# Side-chain swaps in a nanobody against a DUF86 protein

A glutamate on a helix of the target, a DUF86 domain-containing protein from Methanospirillum, lay against the starting nanobody's CDR2 loop, offering it both hydrogen bonds and a packing surface. CDR3 reached across a neighbouring patch of leucine and isoleucine. All structures and binding effects described here were computed, not measured.

Target sequence: MRDWILFVEDIFHACGDIESYVKDLTYESFLDDKRTRDATVHNLLIIGESVKHIPSDILDSYPDIEWRKIAGLRDIIAHSYFNIKPSILWNIIVSKIHPLKNVAESILSEQAEEA

Starting nanobody: QVQLVESGGGLVQPGGSLRLSCAASGSTFGLKGNGWYRQAPGKQRELVAHITSYGITLYADSVKGRFTISRDNAKNTVYLQMNSLKPEDTAVYYCNERRLVVVYGPPPTVKEYESWGQGTQVTVSS

Computed backbone of the complex, before any changes:
Amino acid sequence: MRDWILFVEDIFHACGDIESYVKDLTYESFLDDKRTRDATVHNLLIIGESVKHIPSDILDSYPDIEWRKIAGLRDIIAHSYFNIKPSILWNIIVSKIHPLKNVAESILSEQAEEA
Amino acid sequence: QVQLVESGGGLVQPGGSLRLSCAASGSTFGLKGNGWYRQAPGKQRELVAHITSYGITLYADSVKGRFTISRDNAKNTVYLQMNSLKPEDTAVYYCNERRLVVVYGPPPTVKEYESWGQGTQVTVSS
């Protein structure tokens, strides 16, 4: 019944993994690091799928996150056939990942009180 | 492949206790969630307890305060301590392990993979 929290945890860890991968990188070094870009794409796919499983009343409590865009990440990546522009990936990383991670952590903390 | 084996079920009187174990073999590194589900005759399988990869525990309302889920990562084993058992707790108890897997293809897809044990019977009767 409340298994959607598993998907929130997937988001939290995928965000953390992305942050770990790009730690100490610049955009220029990111451009040269295909493995990091591929790992970022991998985690964005997980994030995009996981958001679809979260109840809308939970998502509505965090209106600053663009949930619909996040849920569409799989489609965006598929249209690129795994060759999404590095500038698009970098913008997502620097502007969206940390706020999303913080929201996921807040949701997890609130559900721990209900246990 | 991950294989899950439950043990610890049995016949117990109301008010009694049991400790279920779920041993995983072939379990690997990475983030995973583990849960206990139960299915009584004529009913759908229902979530009883879940422990997230971060250690957050979730319980069905019917078992809160009576059941405790825990995980021993060194032994690759998940436990369900069941106290103050009631006849309505009678069911087959299944453990599971869950993770998301990216399947790369045109287009890429993300699949939820769940592994289930064979189940262990818990019977609470006088």

Residues are numbered sequentially along each chain, without an antibody numbering scheme. Each mutant was compared with its parent, the best design up to that point.

## S53D + V102A

The binder's S53 hydrogen-bonded to target E9 and H13, while V102 packed against target H42, L45 and I46. With S53D + V102A, the nanobody was predicted to bind much less strongly, and the parent was kept.

No reliable pose emerged. Aspartate may have been repelled by E9, and alanine may have underfilled the hydrophobic patch, but the effects could not be separated.

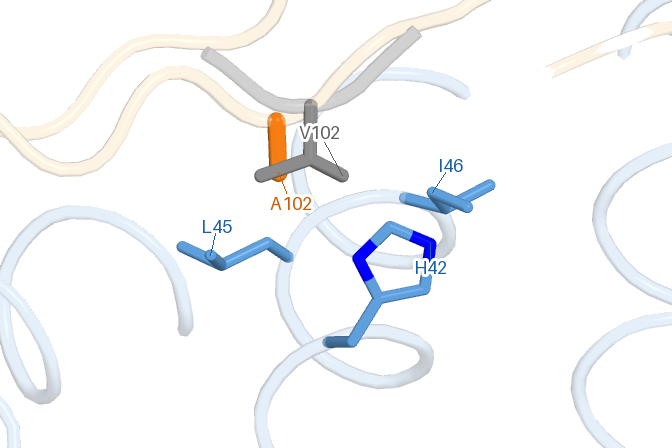
V102A beside target H42, L45 and I46, with the old side chain gray, the new one orange and target residues blue. The close-ups each come from a single predicted structure, whose polar contacts are dashed; the text counts only contacts that most of the models share.

## Y54M + Y104P

In CDR2, Y54 rested on target F12 and made a backbone hydrogen bond to target E9. In CDR3, Y104 hydrogen-bonded to target H42. With both swaps, the modelled hold on the target loosened, and the parent stayed.

The mutant could not be placed with confidence. Proline lacks tyrosine's hydroxyl and restricts the backbone, a plausible cost, although methionine may also have contributed.

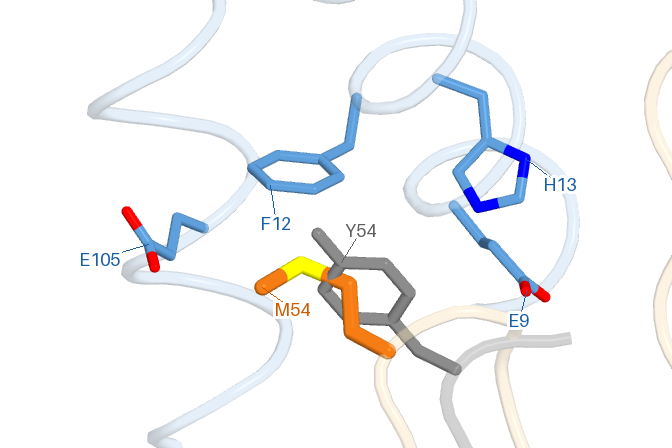
Y54M with target E9, F12 and H13.

## T57V + V102G

T57 in CDR2 only grazed target A115, whereas V102 sat on target H42, L45 and I46. The prediction for this pair was a large loss in affinity, so neither swap was kept.

The binding mode was unresolved. As with alanine, shrinking position 102 probably removed useful packing, though neither mutant tested that change alone.

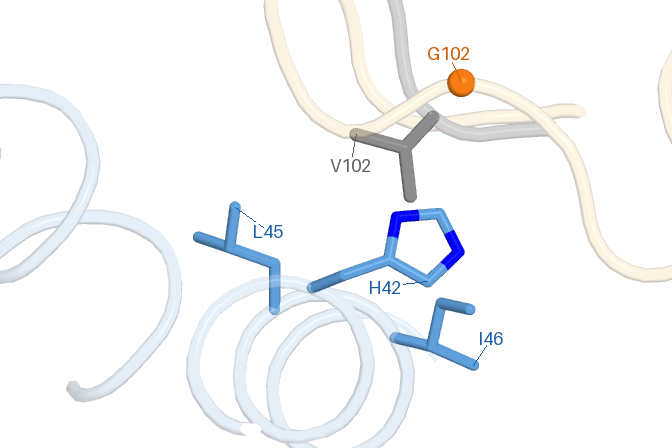
V102G against target H42, L45 and I46.

## V110K

V110 in CDR3 packed against target L45 and E49. Given lysine there, the nanobody was expected to bind far less strongly, and valine was retained.

No dependable pose was found. Although E49 offered an opposite charge, the position seemed to need a compact, nonpolar side chain against L45.

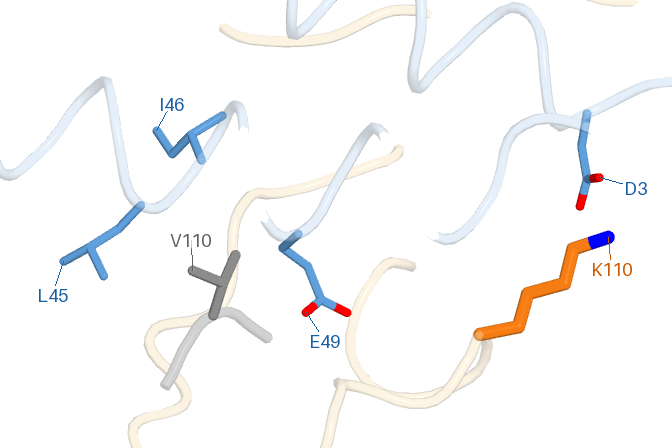
V110K laid onto the parent's pose, near target L45, I46 and E49.

## G105Y + P108W

Near the tip of CDR3, G105 had no steady contact, and P108 lay on target L45 and A78. With these swaps, the predicted hold loosened sharply, and both were dropped.

The complex was too uncertain to assign contacts. The bulky aromatic rings may have crowded the surface, or the loop may have depended on glycine and proline for its shape.

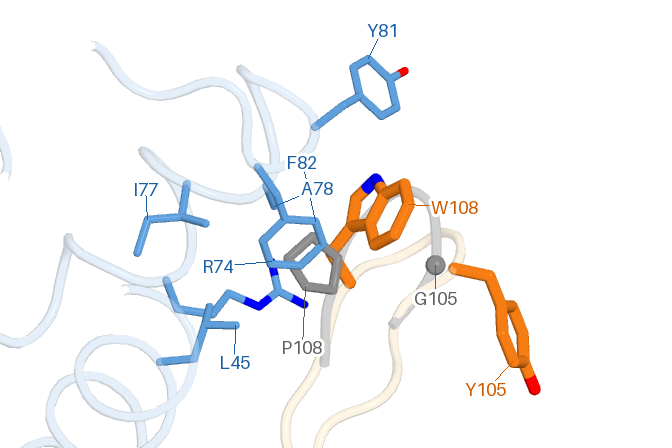
P108W and G105Y, with target L45, R74, A78 and Y81.

## H50L + V110K

The binder's H50 packed on target L6, and V110 on target L45 and E49. The calculation pointed to a large loss in affinity for H50L + V110K, leaving the parent in place.

Again there was no trustworthy pose. Because V110K had produced a large loss alone, this mutant said little about leucine at position 50.

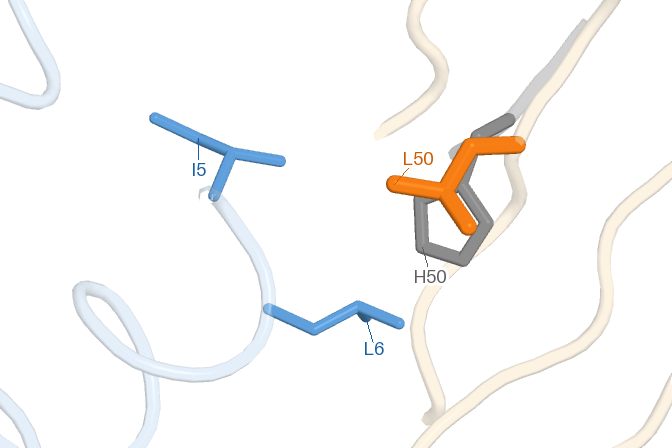
H50L beside target I5 and L6.

## Y54K + I56L

Y54 contacted target F12 and, through its backbone, target E9. Nearby in CDR2, I56 packed on target L108 and A112. With Y54K + I56L, the nanobody was predicted to bind more strongly, and this mutant became the parent.

K54 still lay on F12 but lacked the hydrogen bond, and L56 kept only L108. These contacts did not explain the gain. A positive charge may have suited this acidic face, but neither swap was isolated.

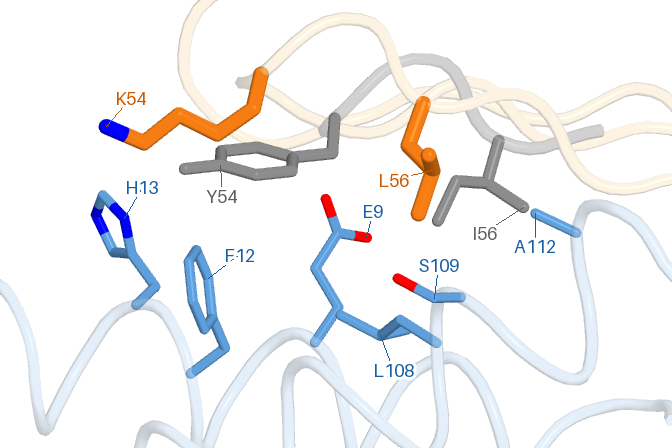
Y54K and I56L, with target E9, F12, L108 and A112.

## V110K, repeated

V110 still packed on target L45 and E49 when lysine was tried again. The modelled hold loosened greatly, and the parent was unchanged.

The mutant again lacked a credible pose, suggesting that a long, charged side chain fitted poorly here with either version of CDR2.

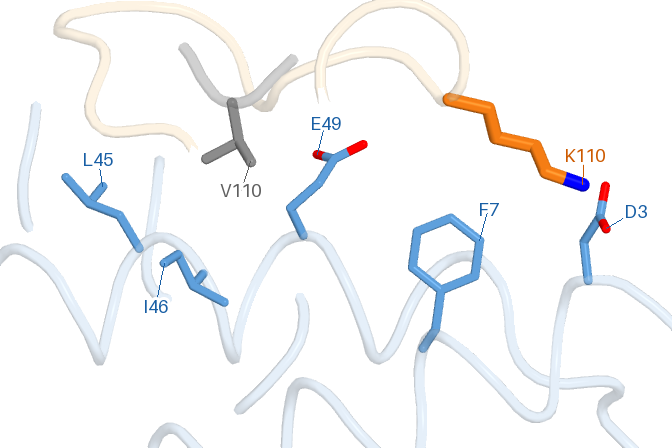
V110K superimposed on the parent's pose, near target L45, I46 and E49.

## T52P + R98H

T52 in CDR2 packed on target E9. R98 in CDR3 lay against target L6 and formed a salt bridge with target D10. The predicted result was a steep fall in affinity, and the pair was discarded.

No pose could be trusted. Histidine is shorter than arginine and mostly uncharged, so it probably could not sustain the salt bridge. Proline may also have distorted CDR2.

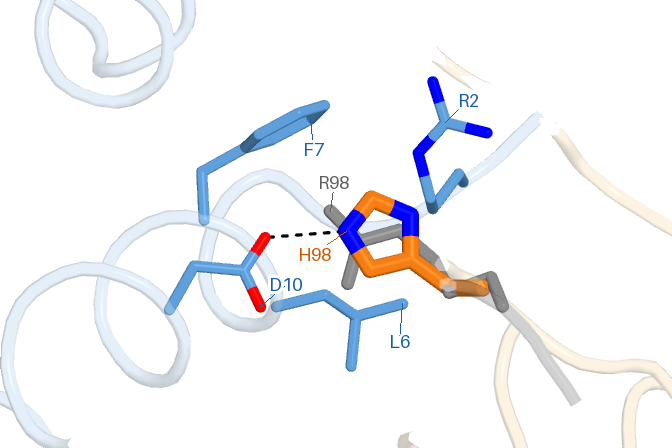
R98H with target L6, F7 and D10.

## L56I + L100I

The binder's L56 touched target L108, and L100 in CDR3 packed on target F7, D10 and I46. With isoleucine at both positions, the nanobody was expected to bind much less strongly, so both leucines stayed.

I56 only brushed target F12, while I100 kept D10 and I46 but lost F7. Other contacts rearranged, with binder K54 moving from target F12 to H13 and binder H50 leaving target E9. Branching closer to the backbone may have spoiled the fit at either position.

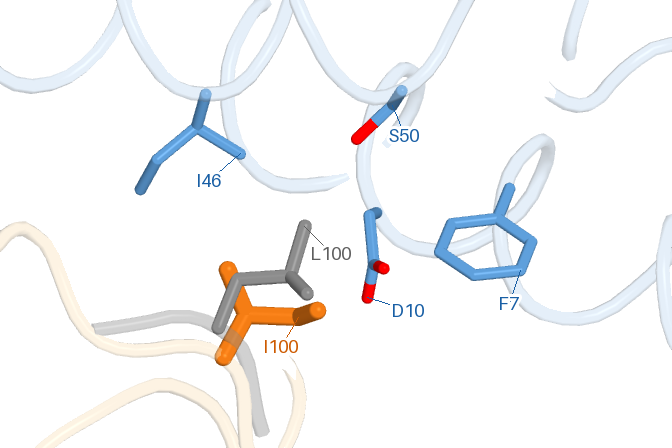
L100I among target F7, D10 and I46.

## Y59K

Y59 in CDR2 made only glancing contact with target M1. With Y59K, the computed hold loosened, and tyrosine was kept.

K59 packed against target E113 and formed a salt bridge with it, so the contacts did not account for the loss. An exposed ion pair near a chain end may be worth little, and tyrosine may have supported the nanobody's own structure.

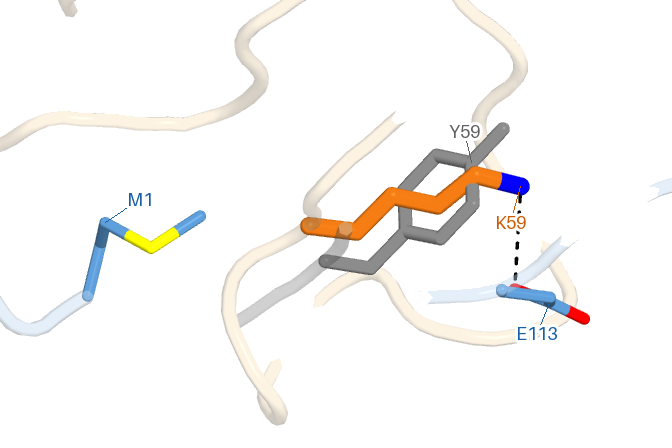
Y59K with target M1 and E113.

## T52N + R98H

This mutant altered T52, which rested on target E9, and R98, which contacted target L6 and D10. The model indicated a large loss in affinity, and the parent stood.

Its placement was uncertain. R98H had now accompanied large losses with different partners, making the arginine the common suspect without clearing asparagine.

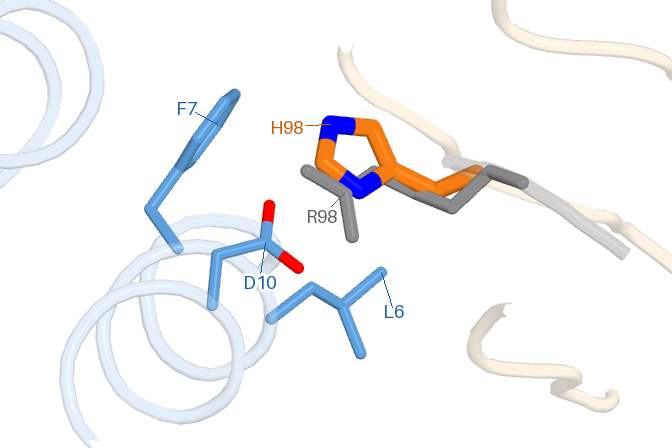
R98H beside target L6, F7 and D10.

## R98V + P107V

R98 packed on target L6 and paired with target D10, while P107 in CDR3 barely reached target R74. With valine at both positions, the nanobody was predicted to bind far less strongly, and neither swap advanced.

No convincing pose resulted. Valine cannot form a salt bridge, which seemed the likelier cause, although replacing proline could have changed the loop.

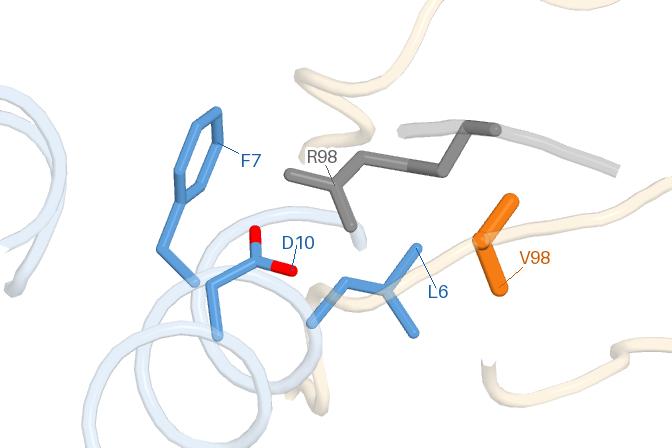
R98V placed on the parent's pose, with target L6, F7 and D10.

## T52S

The binder's T52 packed against target E9. With T52S, the predicted hold tightened, and the mutant became the parent.

S52 stayed on E9 and added a hydrogen bond to target H13 as the pose shifted. Binder K54 left target F12, packed on H13 and formed a salt bridge with target D17. Binder L56 moved from target L108 to E9, and binder H50 lost its packing on E9. Removing a methyl group while keeping the hydroxyl probably let CDR2 settle against the polar side of this helix.

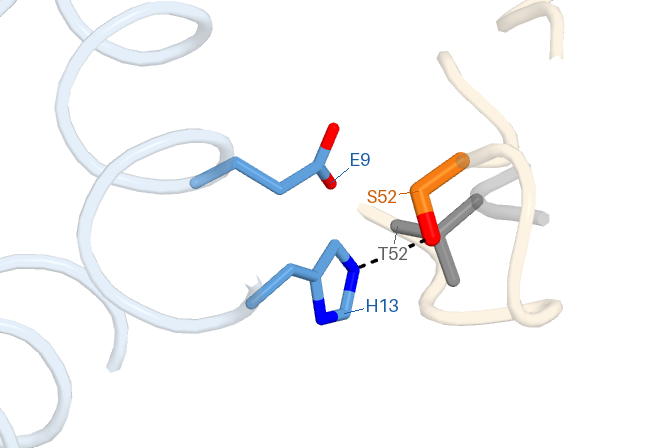
T52S with target E9 and H13, the old binder laid onto the new pose.

## R98N

R98 still lay on target L6 and bridged to target D10. For R98N, the prediction was a large drop in affinity, and arginine remained.

The mutant had no well-defined pose. This swap isolated position 98 and agreed with the histidine and valine mutants, suggesting that arginine's reach and positive charge were needed.

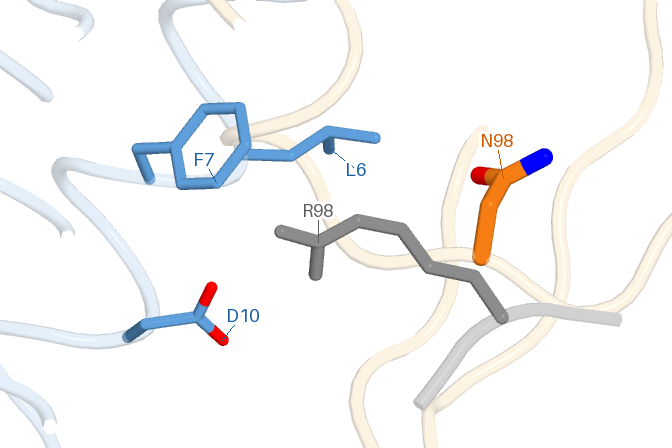
R98N overlaid on the parent's pose, near target L6, F7 and D10.

## Y59I + P108G

Y59 skimmed target M1, and P108 packed on target L45 and A78. With Y59I + P108G, the nanobody was expected to bind less strongly, and the parent was retained.

I59 lightly touched target M1 and A112, and binder L56 gained target F12. G108 lost proline's packing and only grazed target R74. Losing the rigid, nonpolar ring was a plausible cause, but replacing Y59 had also been unfavorable earlier.

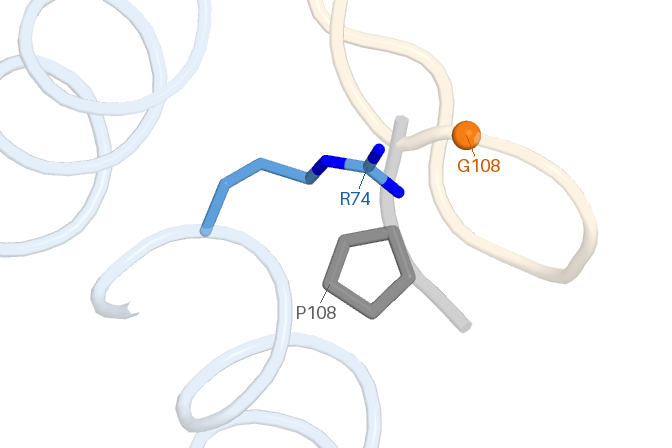
P108G near target R74, with the old binder laid onto the new pose.

## P107H + E112K

Both CDR3 residues were peripheral, with P107 brushing target R74 and A78 and the binder's E112 brushing target F7. With both swaps, the modelled hold tightened, and this mutant became the parent.

H107 barely met A78, and K112 barely met F7. Framework L47 gained a backbone-to-backbone hydrogen bond with target M1 and packing on target D3, while binder L58 left M1. Binder E114 came close to the like-charged D3. Reversing the charge at position 112 may have suited the acidic surface, but the direct contacts explained little and neither swap was tested alone.

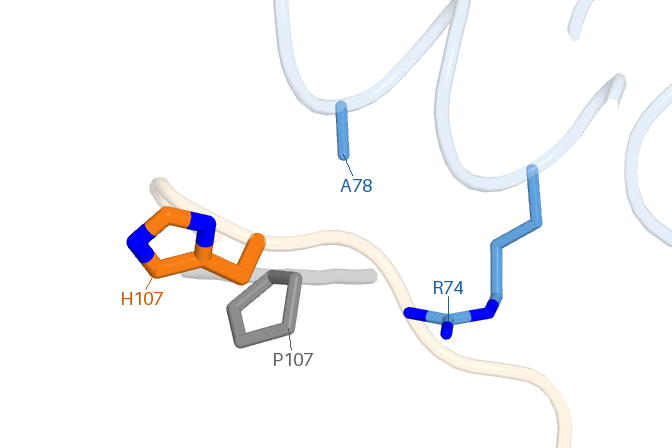
P107H with target R74 and A78.

## L58H + L100I

L58 in CDR2 packed on target I5 and L108, and L100 now touched only target D10. The calculation indicated a large loss in affinity, and the parent was kept.

H58 hydrogen-bonded to target E9 and packed on target M1, E9 and L108, but lost I5. I100 touched target D10 and I46. The hydrogen bonds from binder Y37 to target D3 and binder L47 to target M1 disappeared, as did binder S52's packing on E9. Histidine may have disturbed these neighbours, although L100I had also featured in an earlier large loss.

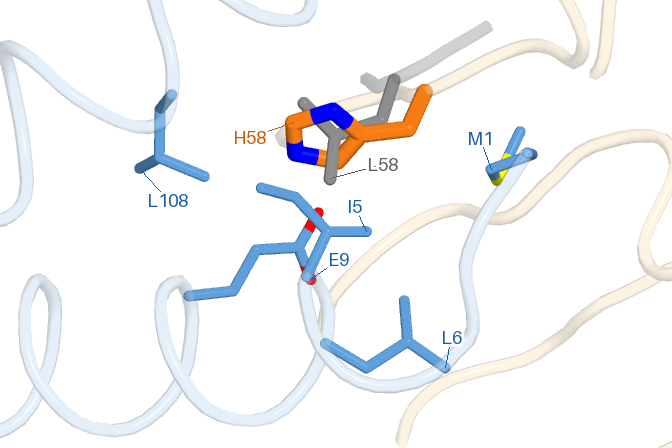
L58H with target M1, I5, E9 and L108.

## The final design and what the target favors

The best design carried T52S + Y54K + I56L + P107H + E112K. It was predicted to bind far more strongly than the starting nanobody, with a confidently modelled interface.

Final nanobody: QVQLVESGGGLVQPGGSLRLSCAASGSTFGLKGNGWYRQAPGKQRELVAHISSKGLTLYADSVKGRFTISRDNAKNTVYLQMNSLKPEDTAVYYCNERRLVVVYGPHPTVKKYESWGQGTQVTVSS

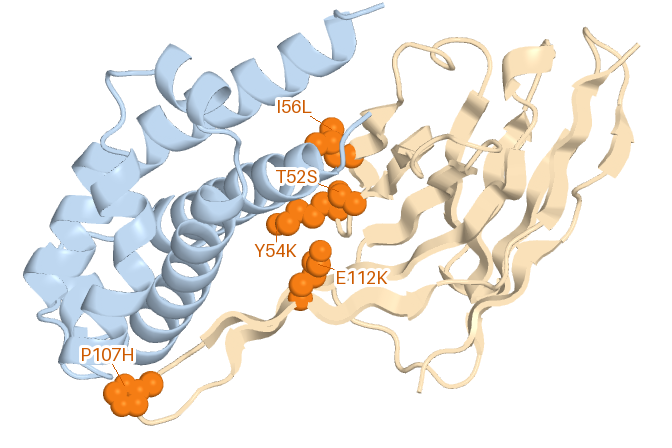
The final complex, with the target pale blue, the binder pale orange and side chains that differ from the start as orange spheres.

Along the target's first helix, the predictions favored polar and positive partners: arginine at binder position 98 for D10, a small hydroxyl at 52 for E9 and H13, and lysine at 54 within reach of D17. Binder H50 hydrogen-bonded to E9, and leucines at 56, 58 and 100 packed along the same helix. Framework Y37, E46 and L47 engaged the target's N-terminus, while D61 and K64 met its C-terminus.

Around target L45, the predictions favored compact, nonpolar side chains, namely binder V102, P108 and V110, with Y104 hydrogen-bonding to target H42. They argued most clearly against replacing R98 with a shorter, neutral residue or putting lysine at 110, and also against lysine at 59 despite its salt bridge. On the weaker evidence of paired swaps, they disfavored shrinking V102, replacing P108 and substituting isoleucine for L100.